# Mutating a minibinder against a Psychromonas HIT protein

The target is a histidine triad (HIT) protein from Psychromonas: MSIELDQNLQKDCYKLAESEDYLWLLLNNRYFLWMIIVPNTAQTELYRLTEQEQQKLTQQSNMISEFITQNFACDKLNVASIGNIVAQIHLHIIARTTTDLCWPGVVWGTEHKAPYPIDAVLEIQTKLQQFCLDKNITGYHFSAPEIKAVQ

The starting minibinder has 94 residues: SKELLDRVVTLYGTIDYLRAYLIMLLAAGNDPKHTPEQLEEKIKIAEEALKRVKALIDIMEENPNLSEEELEEIREKREEEKEVVRKLVNFLFN

The site is a target helix, including L122, T126 and L133, and the loop that follows it. Binder helices 1 and 3 lie against this surface.

All structures and binding outcomes here are computed, not measured. Each binder mutant is compared with the template, the best design so far.

## R78S

Q: Does binding drop with R78S?

A: Yes, predicted binding drops sharply. Binder R78, on helix 3, hydrogen-bonds to target N136, and serine is probably too short to reach it.

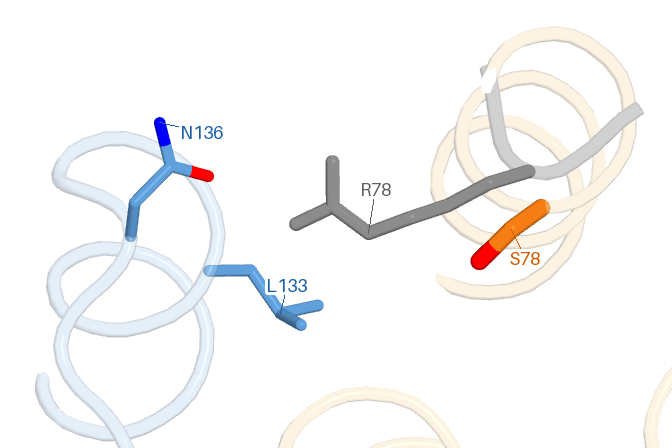
R78S overlaid on the template's pose, with the old side chain gray, the new orange, and target L133 and N136 blue. Dashes in these pictures mark polar contacts in a single prediction; the text goes by what most predictions agree on, which may be fewer bonds.

## F93I

Q: Is it fair to say F93I outperforms the template?

A: No, it is predicted to bind far worse. Binder F93, ending helix 3, rests against target E123 and T126. Isoleucine stays hydrophobic but may not replace the ring's broad face.

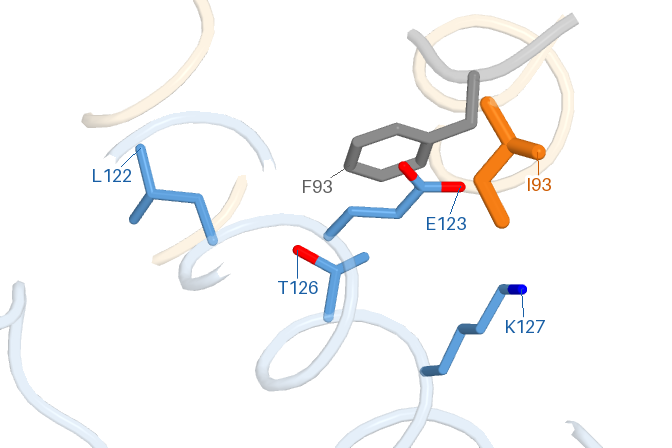
F93I beside target E123 and T126.

## Y21P

Q: What's the verdict on Y21P?

A: Unfavorable, with much weaker modelled binding. Binder Y21 sits against target L122. Proline removes that ring and, lacking a backbone NH, may also distort helix 1.

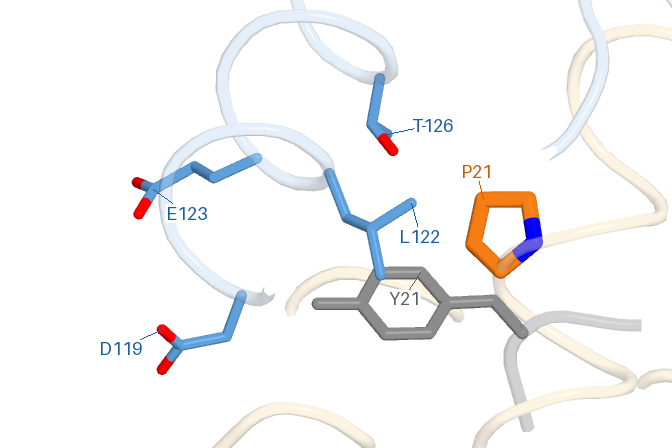
Y21P overlaid on the template's pose, near target D119 and L122.

## Y21W

Q: Could you tell me whether Y21W improves affinity?

A: No, predicted affinity falls. Tryptophan keeps an aromatic surface, but may be too bulky for tyrosine's place beside target L122.

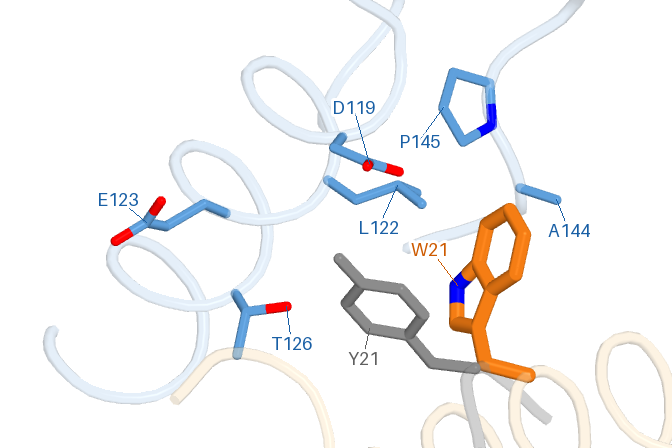
Y21W near target D119, L122 and E123.

## Y17S

Q: Should Y17S go into affinity maturation?

A: No, it is expected to undermine binding severely. Binder Y17, on helix 1, lies against target Q125 and Q129 and hydrogen-bonds to Q125. Little serine probably leaves a gap.

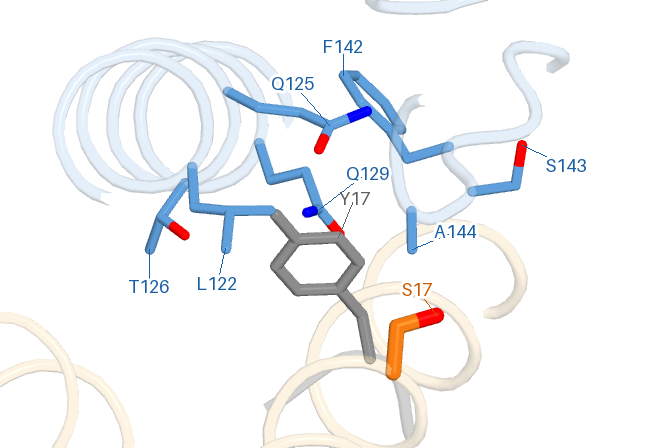
Y17S overlaid on the template's pose, near target Q125 and Q129.

## Y17R

Q: Judge Y17R: does binding drop?

A: Yes, computed binding falls steeply. Arginine has the reach, but a flexible, charged chain seems a poor substitute for a ring against target Q125 and Q129.

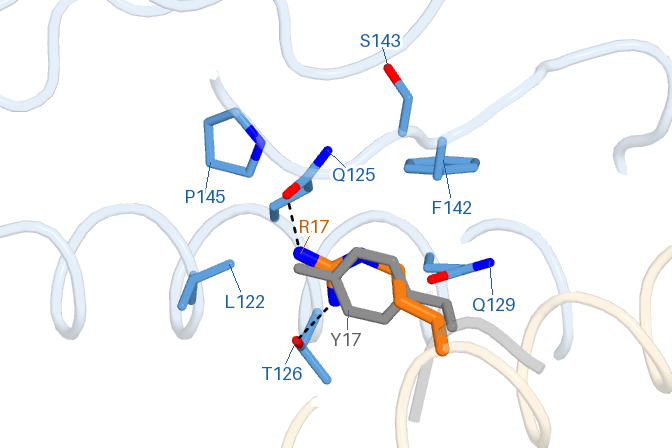
Y17R beside target Q125, Q129 and F142.

## R78P

Q: Does R78P outperform the template?

A: No, it is predicted to fall far behind. Proline cannot donate arginine's hydrogen bond to target N136, and it may bend binder helix 3.

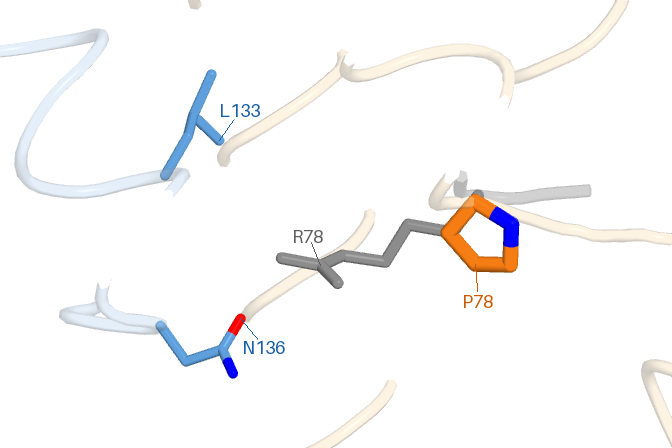
R78P with target L133 and N136.

## F93Y

Q: What's the verdict on F93Y?

A: Unfavorable: predicted binding weakens. The ring survives, so the added hydroxyl may be awkward to accommodate near target E123 and T126. The mutant's placement is too uncertain to tell.

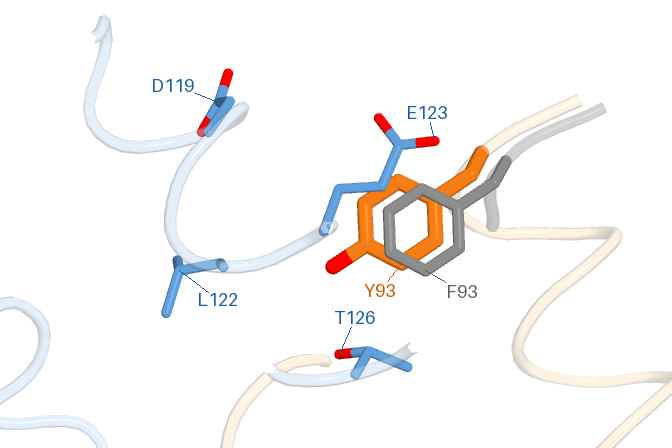
F93Y near target L122, E123 and T126.

## R78K

Q: Does R78K improve affinity?

A: No, modelled affinity drops, though less than with serine or proline. Lysine keeps the positive charge, suggesting that arginine's reach and hydrogen-bonding geometry also matter at target N136.

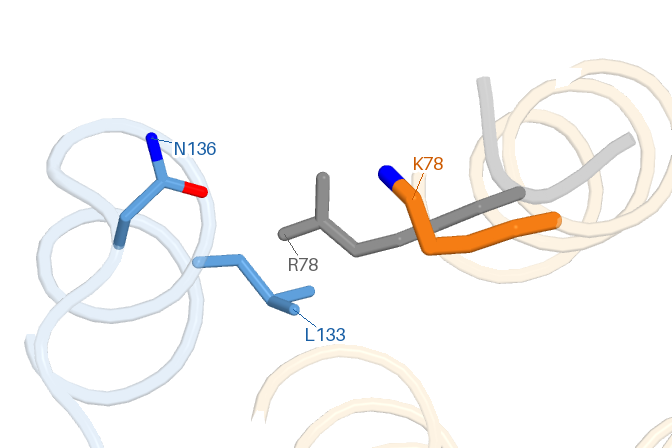
R78K beside target L133 and N136.

## T14N

Q: Should T14N be carried forward?

A: No, it is predicted to weaken binding greatly. Binder T14, on helix 1, touches target L133, and asparagine's polar amide probably suits that hydrophobic neighbor poorly.

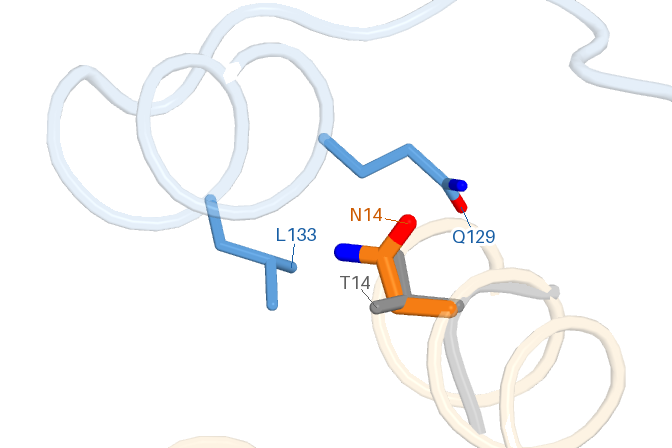
T14N overlaid on the template's pose, near target Q129 and L133.

## R86K

Q: Does binding drop with R86K?

A: No, predicted binding holds about steady, and the template stays. Binder R86, on helix 3, forms a salt bridge with target D134, whereas lysine only grazes Q130 and D134. Positive charge nearby may be enough.

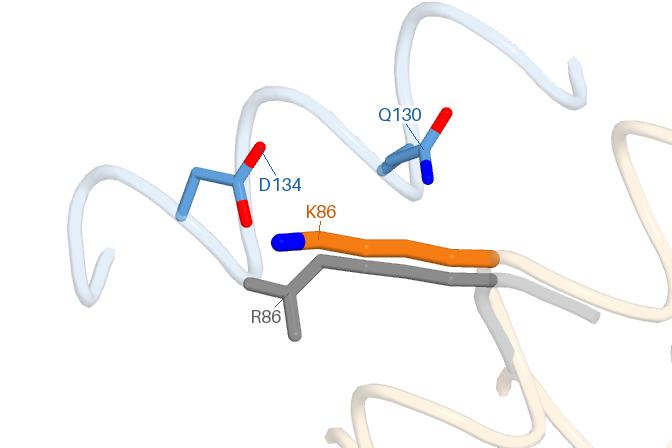
R86K with target Q130 and D134.

## R86G

Q: Is it true that R86G beats the template?

A: No, it is predicted to underperform. Unlike lysine, glycine gives up the charge facing target D134, and it may also loosen the helix.

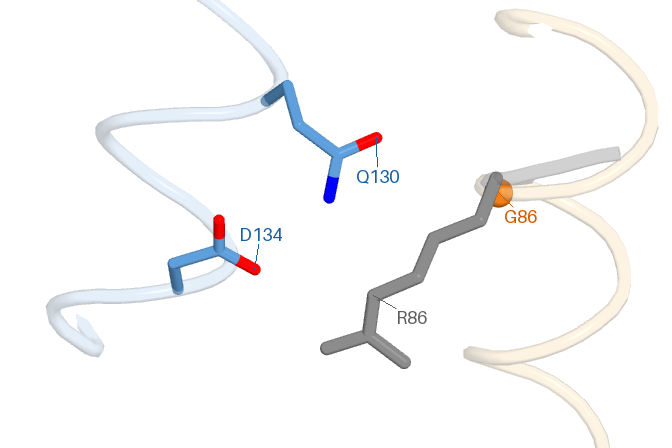
R86G near target Q130 and D134.

## L11F+F93R

Q: What's the verdict on L11F+F93R?

A: Unfavorable, with far weaker computed binding. Binder L11, on helix 1, meets target L133, where phenylalanine could crowd. F93R removes the ring lying on target E123 and T126. Either mutation, or both, could be responsible.

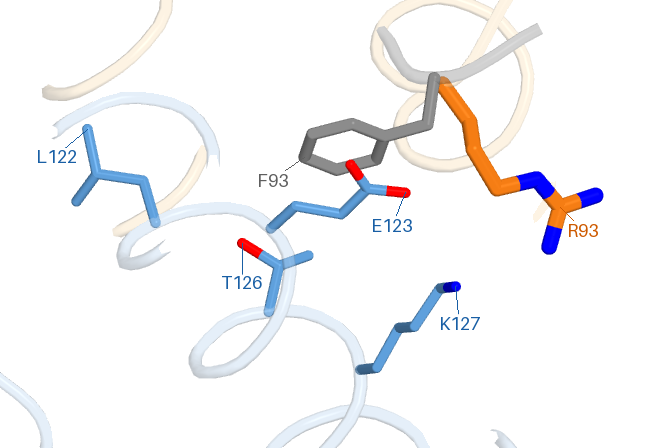
F93R overlaid on the template's pose, near target E123 and T126.

## R78E

Q: Can you tell me whether R78E raises affinity?

A: No, predicted affinity plunges. Glutamate reverses the charge and cannot donate a hydrogen bond to target N136 as arginine does, which likely explains the loss.

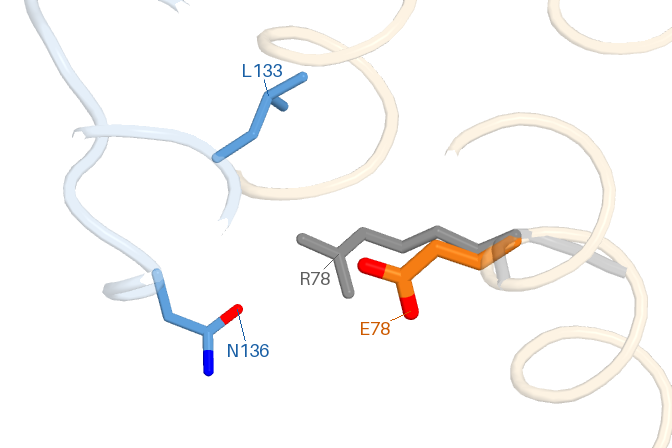
R78E overlaid on the template's pose, near target L133 and N136.

## T14I

Q: Does T14I belong in affinity maturation?

A: No, it is expected to hurt binding badly, despite offering target L133 a hydrophobic partner. Isoleucine and asparagine are both larger than threonine, so space may be tight, or threonine's hydroxyl may matter.

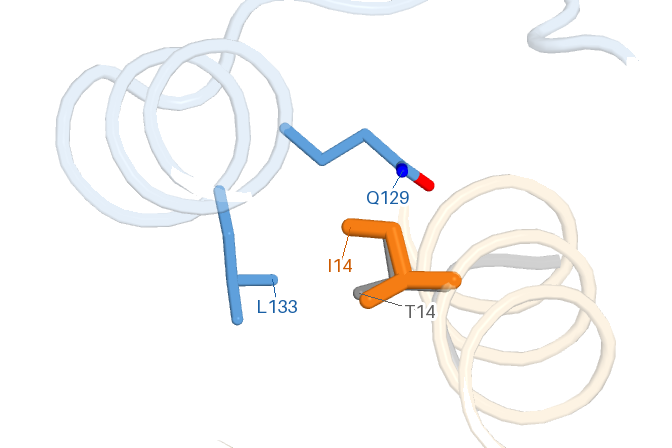
T14I beside target Q129 and L133.

## Y17F+M24R

Q: Judge Y17F+M24R: does binding drop?

A: No, predicted binding climbs, and this mutant becomes the template. Binder F17 gives up the hydrogen bond to target Q125 but still lies against Q125 and Q129, and now also meets L122, F142 and S143. Without its hydroxyl, the ring may settle more snugly.

Farther along helix 1, R24 keeps methionine's contact with target L122 and adds a salt bridge to D119. Arginine plausibly suits this spot by pairing a hydrocarbon stem with a charged tip. The mutations arrive together, so neither can claim the gain alone.

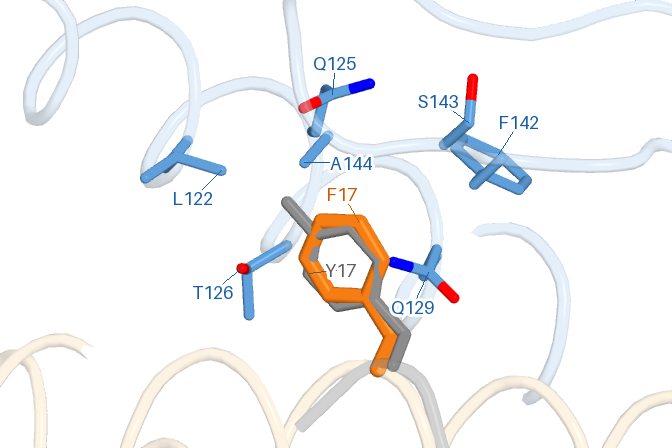
Y17F among target L122, Q125, Q129, F142 and S143.

## L18I

Q: Is it fair to say L18I outperforms the template?

A: Yes, it is predicted to bind far better and becomes the new template. Binder L18, on helix 1, hardly reaches target T126, while I18 nestles against it. Isoleucine branches closer to the backbone, which may put its bulk where T126 can use it.

Elsewhere, binder F93 gains contact with target K127, and binder T14 loses a hydrogen bond to target Q129. The benefit may therefore involve a small shift across the interface.

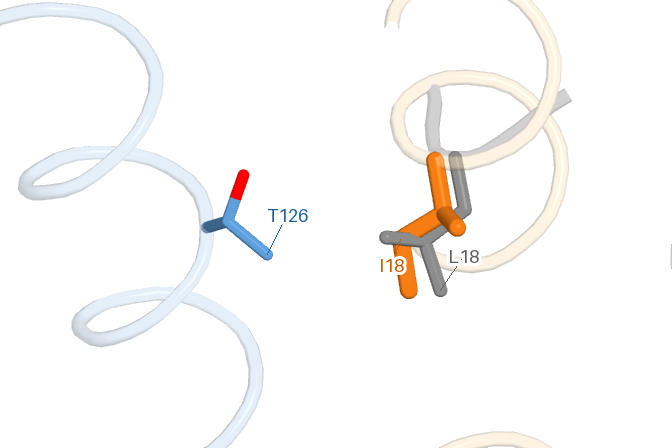
L18I beside target T126.

## D6A

Q: What's the verdict on D6A?

A: Favorable: modelled binding improves, and the mutation is kept. Early in binder helix 1, both aspartate and alanine touch target T138, and binder T10 now contacts target L133. Alanine may help by favoring the helix and removing a charge from beside the target loop.

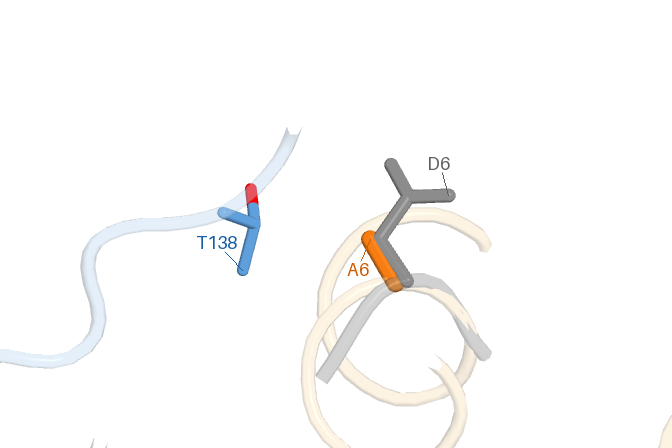
D6A beside target T138.

## The final design

The best design carries D6A+Y17F+L18I+M24R and is predicted to bind far better than the start, with a confidently modelled interface.

Its sequence is: SKELLARVVTLYGTIDFIRAYLIRLLAAGNDPKHTPEQLEEKIKIAEEALKRVKALIDIMEENPNLSEEELEEIREKREEEKEVVRKLVNFLFN

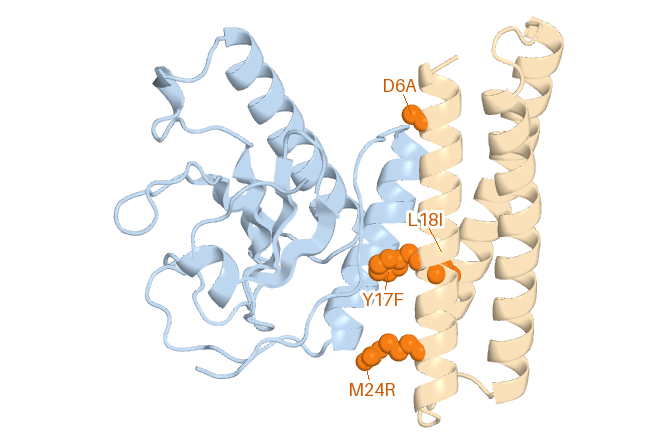
The final complex, with the target pale blue, the binder pale orange and the mutated side chains as orange spheres.

## What this target wants

The predictions favor close packing along the target helix, with polar contacts at both ends. On binder helix 1, that means F17 against target Q125, Q129 and F142, I18 on T126, and Y21 on L122. Compact T14 joins L11 at target L133, and small, neutral A6 faces T138. Binder R24 pairs with target D119, though it is only assessed together with F17.

On helix 3, they favor arginine at 78 for target N136, either arginine or lysine at 86 near D134, and phenylalanine at 93 against E123, T126 and K127.

They disfavor proline at 21 or 78, glycine at 86, losing the rings at 17 or 93, and enlarging 14, 21 or 93. None of the mutants predicted to bind more weakly can be placed reliably on the target, so the reasons for those losses remain inferences from the template's contacts.